The target is an alpha/beta hydrolase from Bacteria candidate phyla.

Target sequence: MKNAIILHGRPDEDEYYSDKFLSASNQHWFPWLAQQLMIRDIFAVTPEVQYCFRPRYDEWVREIERYDINEETLVVGHSCGGGFWVRYLSEHPELKVAKAILVAPWINPDDNPASDTADFFKFTIDKAIAERCLGGMTVIVSDDDEASVLKSVDMIKSAAPEIKLNNFIGKGHFTLESLGTTEFSEILDEIYIS

Starting minibinder: LEGMTQEELMALLRRVLQRMVDRKFRLWAARLAASGASEEEQRRQEALKREELAAWAQEVVQMYKDADPEVLRIVLKRMMR

Modelled complex:
């Protein structure tokens, strides 16, 4: 692996516009993971997507495509950012990446047409997406996450059964609050395990 | 949550965290009981887990102890969802 793209999820609008919260790309464990990869000679970026509280797929594609995405690239996504990678890899069948790590991915599982995410997740999951990851595709999820996240994970695993599922207990949505720290050392184990 | 003082929001945060601790413990303890561990091993592991969850809840309290009411309202809305 030569580079990595660590993609945030979707904050609510009031959080996005509050100057009392860190921006989406600076939340949780994202800066910590970027540093851990950089000191291991992997060029890691945490792209910030403007207006991410009402995500538009073409805007998210534009931001991640500023960086190399190839067979030496690690892709990491949290929540909606995890769901983004499921769509992106589904819609780019000629693309291969080194590895994908999806942390608590979410894909608008109830297909709510009034959701700000309705168009963002209007896609079909390709059964072959794990095969496009040379080192595999892993979904990390915790048993005590929200029902919609658990449903998203079930839908993803059912559609693409070669995905590895790493199930945690008591980690919630893998946020600063639910982890109690900005560090997530178990993700490094997933990144470096074959 | 509008109209609540910082102190009232912190008190609510502590109550929400306690509910989350209780839920995390119940889910974890059910798996420990199903593992076939002895009653003595279960009591020992349960005591360690209670200390771990209490430390986690205290870390979250510490994160927000001086937070603006706006921040606390946003965080509480997420946690209560």

All structures and binding outcomes here were computed, and none was measured in an experiment.

## Variant 1: V60N

V60, in the binder's second helix, rested against the target's E177. Once V60N was made, the predicted interaction was undermined, so the starting design remained the baseline. N60 hydrogen-bonded to the backbone of E177, but the binder's M63 lost contact with the target's G180. The new bond probably did not repay the cost of replacing a snug nonpolar group with an amide that has to shed water.

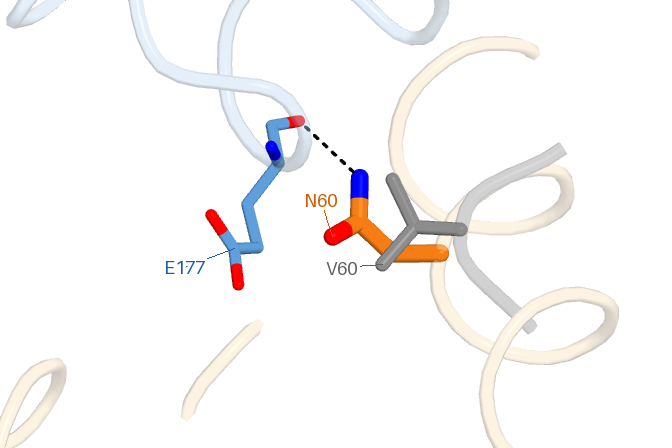
V60N beside the target's E177, with the old side chain in gray, the new one in orange and target residues in blue. Dashes in these pictures mark polar contacts in a single prediction; the text follows the consensus of the predictions, so the two can differ.

## Variant 2: K24L

K24, in the binder's first helix, formed a salt bridge with the target's D144 and both touched G170 and hydrogen-bonded to its backbone. The K24L variant's modelled grip was looser than before, and the edit was dropped. Leucine still touched both residues but made neither polar bond, while the binder's L27 and W56 lost their packing against the target's D144 and S178. Lysine's charged tip seemed to matter more than its bulk.

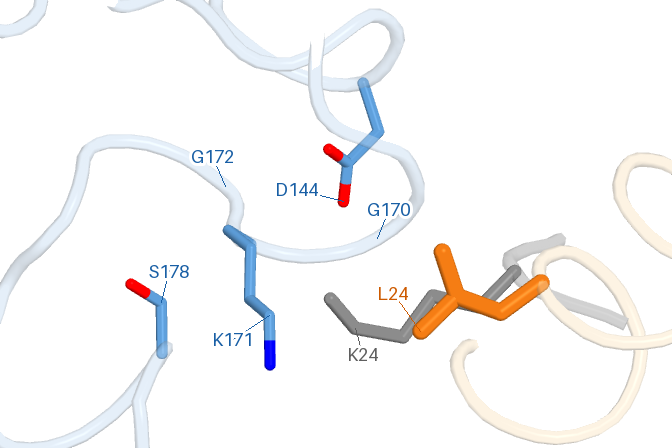
K24L with the target's D144, G170, K171, G172 and S178.

## Variant 3: R78F

R78, in the binder's third helix, made salt bridges to the target's E15 and E177. For R78F, predicted affinity was lower than the baseline's, which stood. F78 found no lasting contact, and a new one between the binder's W28 and the target's I169 did not compensate. A neutral ring presumably had little to offer two carboxylates that arginine could engage at once.

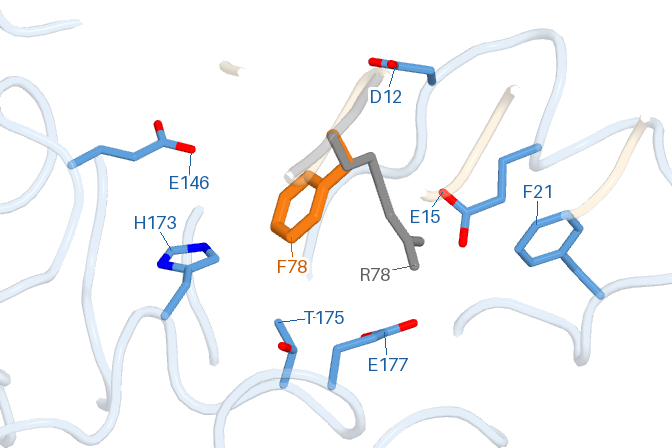
R78F with the target's D12, E15, F21, E146, H173, T175 and E177.

## Variant 4: D68A/E70L

The binder's loop residue D68 lay against the target's K20, and E70, in the third helix, hydrogen-bonded to the target's S18. D68A/E70L was a computed regression from the baseline and was discarded. A68 had no regular partner, and L70 only grazed S18. Removing two acids from beside a lysine and a serine likely spoiled a polar match, though the blame could not be divided between the edits.

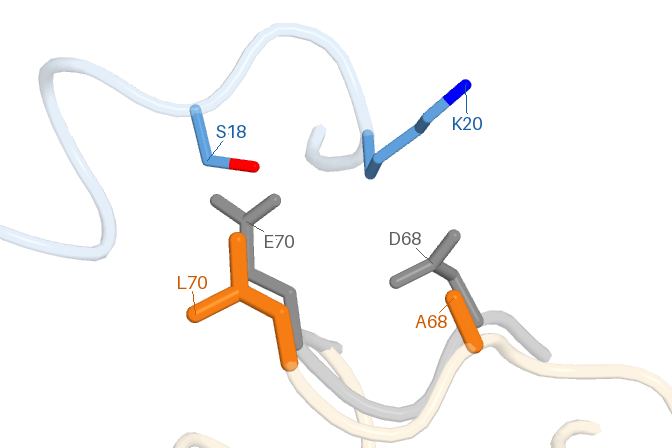
D68A/E70L with the target's S18 and K20.

## Variant 5: R23P/R81K

R23, in the binder's first helix, touched the target's D144 and hydrogen-bonded to its backbone. R81, at the binder's C-terminus, formed salt bridges with the target's D12 and E146. With R23P/R81K, the predicted interaction was roughly preserved, and the baseline did not change. P23 made no stable contact, K81 only brushed E146, and the binder's W56 lost its packing against the target's S178. Neither arginine appeared essential, although the contacts did not explain why so many losses cost so little.

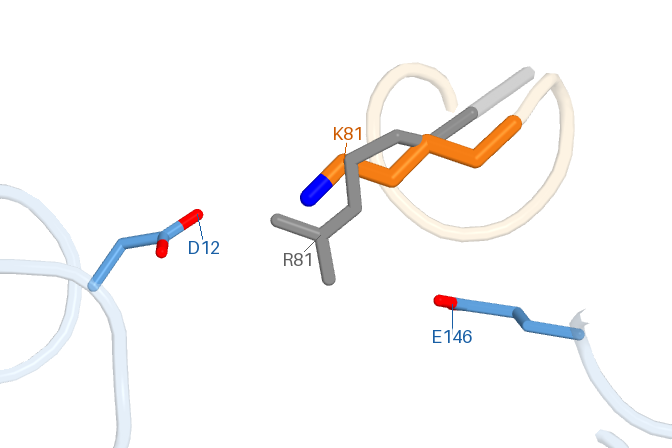
R81K with the target's D12 and E146.

## Variant 6: R23Y/K49F

R23 had its contact and backbone hydrogen bond with the target's D144, while K49, in the binder's second helix, had no consistent target partner. The R23Y/K49F variant's predicted grip was tighter than before, and it became the baseline.

Y23 lay against D144 without the hydrogen bond, and F49 stayed clear of the target. The binder's W28 gained contact with the target's I169, while its Y64 lost a hydrogen bond to the target's E177. Tyrosine may have offered a better packing surface, or phenylalanine may have steadied the binder's fold, but neither edit was tested alone.

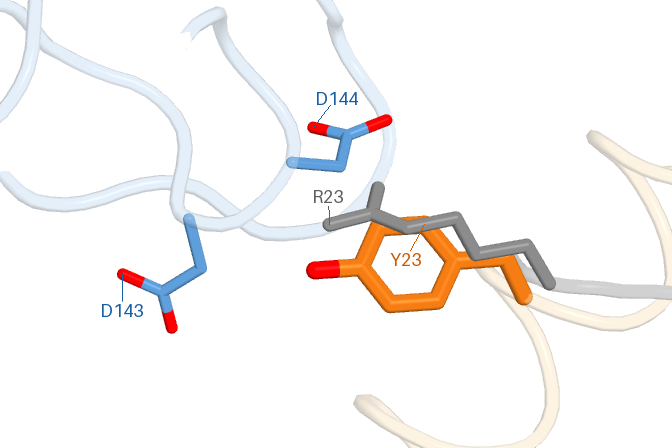
R23Y with the target's D143 and D144.

## Variant 7: I74F/R78W

In the binder's third helix, I74 nestled among the target's D14, E15 and F21, and R78 bridged E15 and E177. Predicted affinity for I74F/R78W was far lower than the baseline's, and both edits were dropped. The variant could not be placed reliably on the target, leaving no new contacts to read. Losing the arginine's salt bridges probably contributed, as with R78F, and two large rings a turn apart may also have crowded the site.

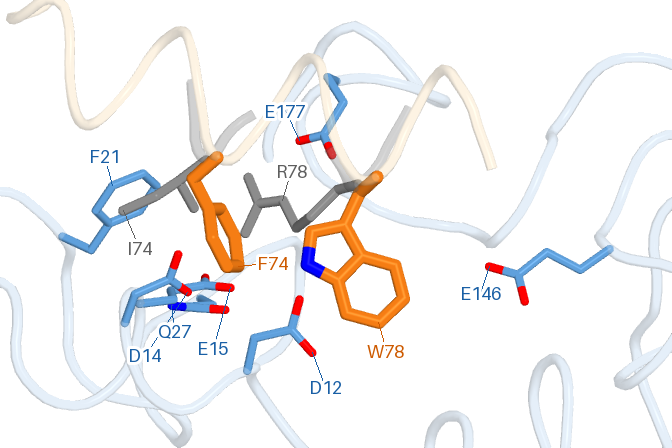
I74F/R78W laid onto the earlier design's pose, with the target's D12, D14, E15, F21, Q27, E146 and E177.

## Variant 8: R31M

R31, in the binder's first helix, formed a salt bridge with the target's D143 and leaned on I169. R31M brought no real change in computed binding and was not adopted. Methionine kept the I169 contact but gave up the salt bridge, and a second one, between the binder's D68 and the target's K20, also went. The useful part of R31 may therefore have been its nonpolar stem.

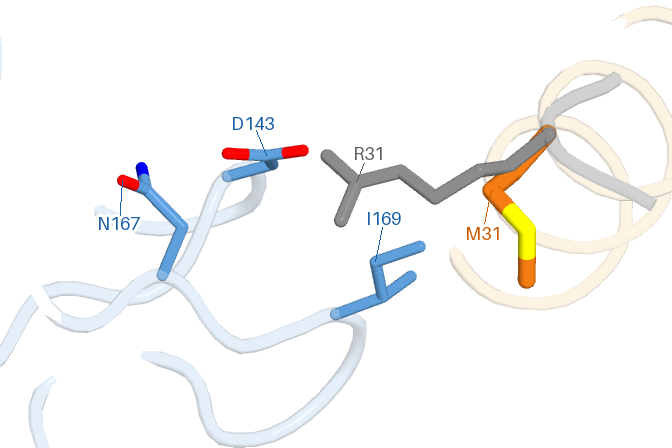
R31M with the target's D143, N167 and I169.

## Variant 9: M63I

M63, in the binder's second helix, sat against the target's L176 and G180. Once M63I was made, the modelled interaction was strengthened, and this variant became the baseline. Isoleucine kept both contacts, and the binder's W56 now reached the target's L179, although the salt bridge from the binder's D68 to the target's K20 was lost. A shorter, less flexible hydrophobic side chain plausibly let the helix settle more closely against this stretch.

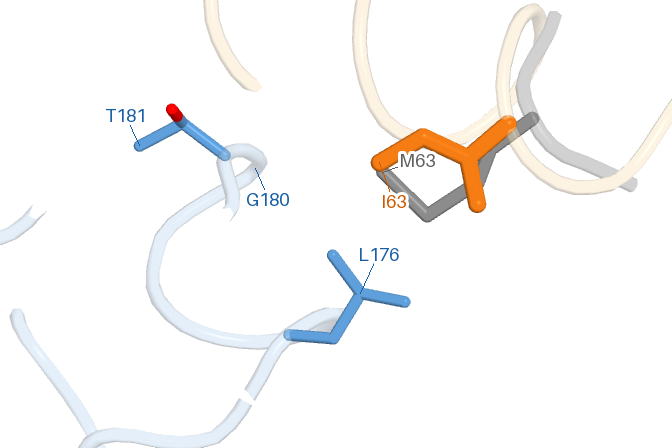
M63I with the target's L176, G180 and T181.

## Variant 10: L27Y

L27, in the binder's first helix, touched the target's D143 and D144. The L27Y variant's expected grip was looser than before, so leucine stayed. Tyrosine touched only D143. The binder's K24 also lost its packing against the target's G170, as did W56 against S178 and L179. Losses spread across two helices suggested that the larger ring had nudged the binder out of its seat.

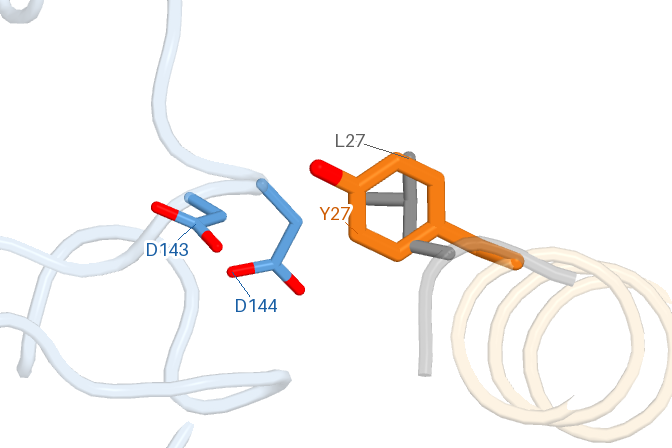
L27Y with the target's D143 and D144.

## Variant 11: K24E

The binder's K24 still held the target's D144 by a salt bridge and the G170 backbone by a hydrogen bond. For K24E, predicted affinity was much lower than the baseline's, and the edit was rejected. E24 pressed a negative charge against D144, and the binder's W28 and W56 lost the target's I169 and L179, respectively. Leucine had only removed the attraction, whereas glutamate added repulsion, which likely explained the larger drop.

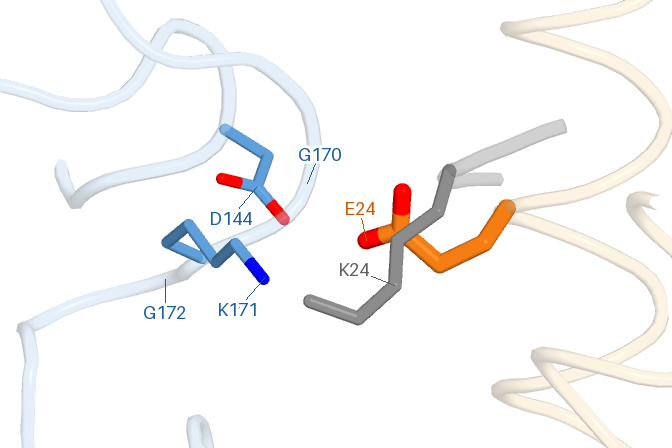
K24E with the target's D144, G170, K171 and G172.

## Variant 12: K24D/L27K

On neighboring turns of the binder's first helix, K24 bonded to the target's D144 and G170, and L27 covered D143 and D144. K24D/L27K was a large computed regression, leaving the baseline in place. D24 put like charge near D144, K27 hydrogen-bonded to the D143 backbone, and the binder's W56 lost the target's L179. Repulsion at position 24 was the likely culprit given K24E, though L27K was not isolated. A lysine one turn along evidently could not stand in for K24 here.

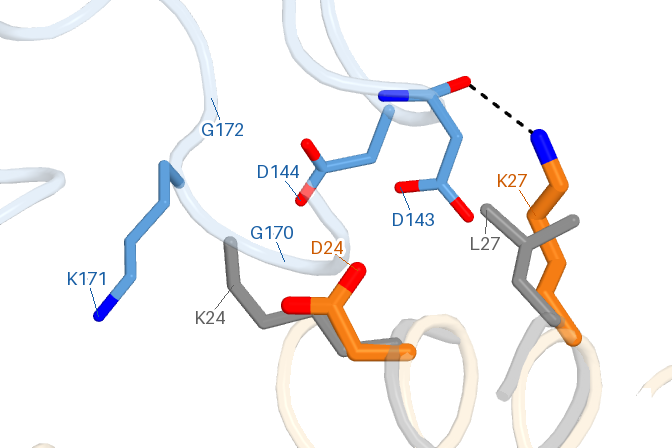
K24D/L27K with the target's D143, D144, G170, K171 and G172.

## Variant 13: L27G/R78A

The binder's L27 rested on the target's D143 and D144, while R78 paired with the target's E15 and E177. With L27G/R78A, the predicted interaction was severely undermined, and neither edit was kept. No trustworthy binding arrangement emerged. Trimming both side chains presumably removed support from two helices at once, and glycine may also have loosened the first helix, but their separate effects were unknown.

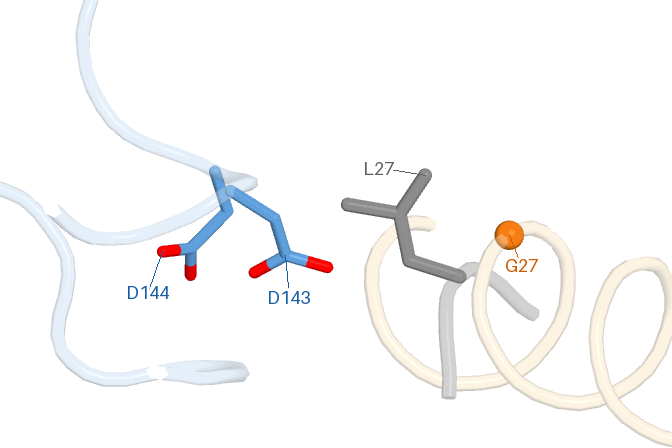
L27G with the target's D143 and D144.

## Variant 14: I74S

The binder's I74 touched the target's D14, E15 and F21. The I74S variant's modelled grip was about as tight as before, so the baseline kept isoleucine. Serine still touched F21 and hydrogen-bonded to E15.

Nearby, the binder's Y64 regained its hydrogen bond to the target's E177, and its E70 traded a salt bridge with the target's K20 for contact with F21. The binder's V75 lost F21, and R81 lost its salt bridge to the target's D12. Gains and losses apparently balanced, suggesting that this partly acidic spot could accept a small polar residue.

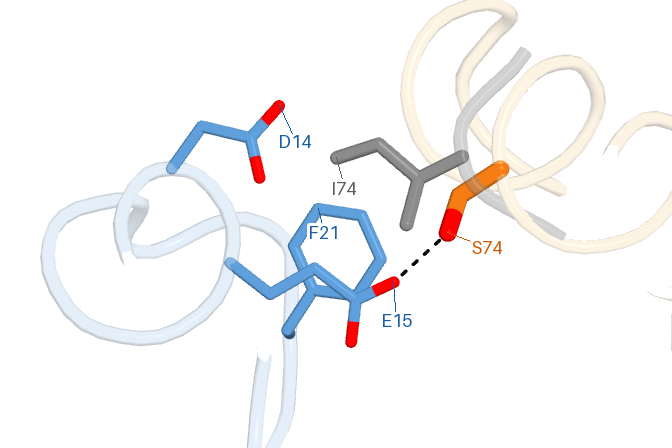
I74S with the target's D14, E15 and F21.

## Variant 15: W28Y

W28, in the binder's first helix, lay against the target's I169. Predicted affinity for W28Y was higher than the baseline's, and the edit was carried forward. Tyrosine touched the same residue, and nothing else at the interface was gained or lost. The smaller ring may have fitted more comfortably beside the isoleucine, but the contacts alone did not account for the gain.

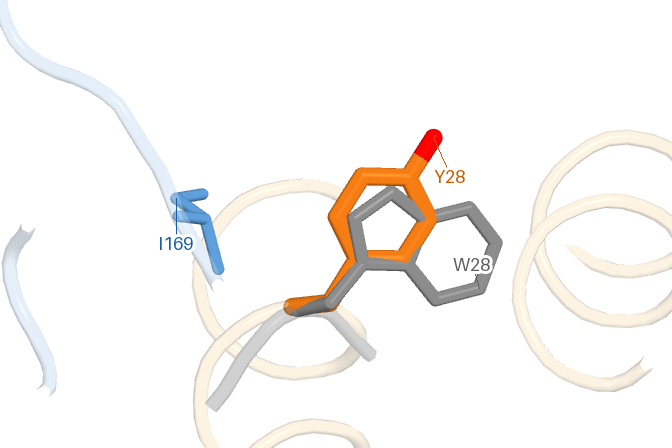
W28Y with the target's I169.

## Variant 16: E59R

E59, in the binder's second helix, touched the target's G180. E59R left computed binding essentially unchanged and was not retained. Arginine kept that contact and hydrogen-bonded to the backbone of L179 and G180, while the binder's V75 lost the target's E177. If the new bonds were exposed to solvent, they may merely have replaced bonds to water.

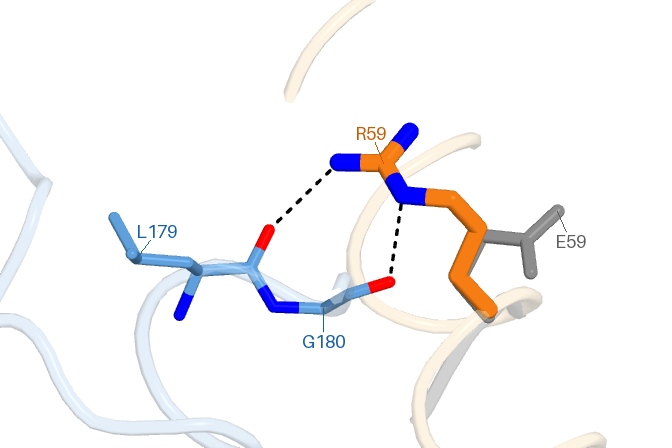
E59R with the target's L179 and G180.

## Variant 17: K24L/I74F

The binder's K24 linked the target's D144 and G170, and its I74 sat among the target's D14, E15 and F21. Once K24L/I74F was made, the predicted interaction was greatly weakened, and the baseline stood. The modelling gave no dependable placement for the binder. K24L alone had hurt less on the starting design, so phenylalanine may have been too bulky for a position that tolerated serine. However, I74F was never tried by itself.

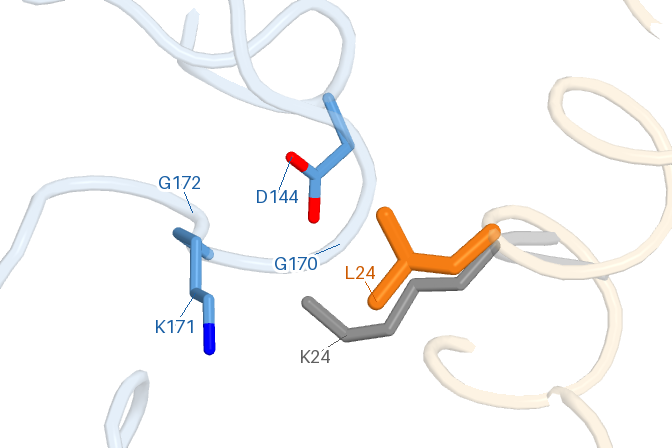
K24L laid onto the earlier design's pose, with the target's D144, G170, K171 and G172.

## Variant 18: K24E with Y28 present

K24E was repeated on the baseline carrying W28Y, where K24 still bonded to the target's D144 and G170. The variant's predicted grip was far looser than before, and it was discarded. E24 again sat against the like-charged D144. The binder's Y23 and L27 both lost that residue, and W56 lost its packing against the target's S178. A regained salt bridge from the binder's D68 to the target's K20 did not make up for this. Charge repulsion was again the likely cause.

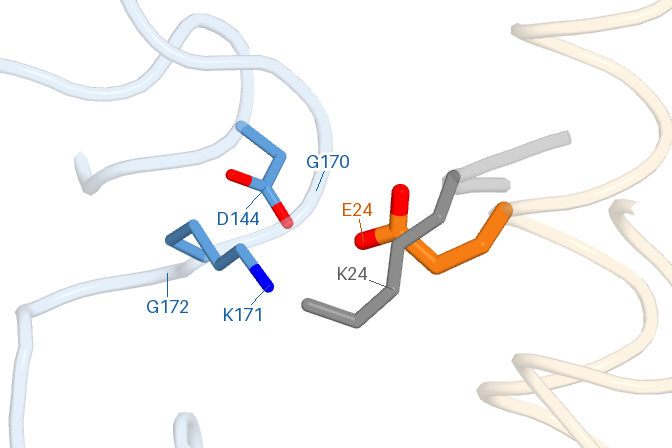
K24E with the target's D144, G170, K171 and G172.

## The resulting design

The best design was variant 15, carrying R23Y/W28Y/K49F/M63I. It was predicted to bind far better than the start, with a confidently modelled interface.

Final sequence: LEGMTQEELMALLRRVLQRMVDYKFRLYAARLAASGASEEEQRRQEALFREELAAWAQEVVQIYKDADPEVLRIVLKRMMR

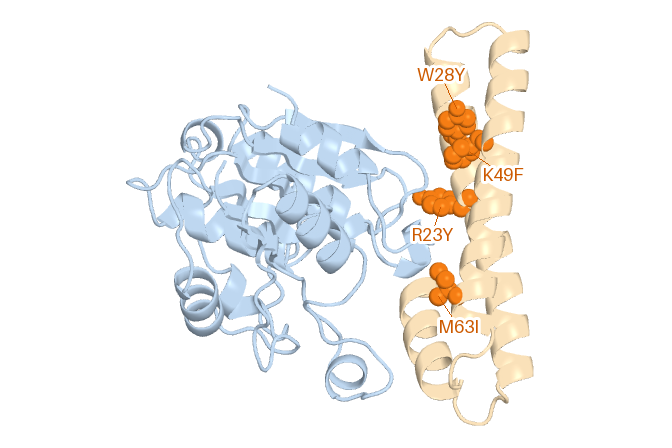
The whole final complex, with the target in pale blue, the binder in pale orange and the side chains that differ from the start as orange spheres.

## What this target wants

The predictions favored positive charge at two binder positions: K24, joining the target's D144 to the G170 backbone, and R78, spanning the target's E15 and E177. Every variant that replaced either fared worse, and acids at position 24 were especially costly.

They also favored moderately sized packing residues on the binder: L27 against the target's D144, Y28 against I169, V60 against E177, and I63 against L176 and G180. Y23 and F49 were supported only as a pair, as was keeping the acidic D68 and E70 near the target's S18 and K20. The binder's W56, beside the target's E177 to L179, and V71 and V75, on its F21, stayed in the modelled interface but were never varied.

There was room for change at binder positions 31, 59, 74 and probably 81, and extra hydrogen bonds did not by themselves improve predicted binding. The predictions argued against tyrosine at 27, asparagine at 60, aromatics at 78 and, less certainly, phenylalanine at 74.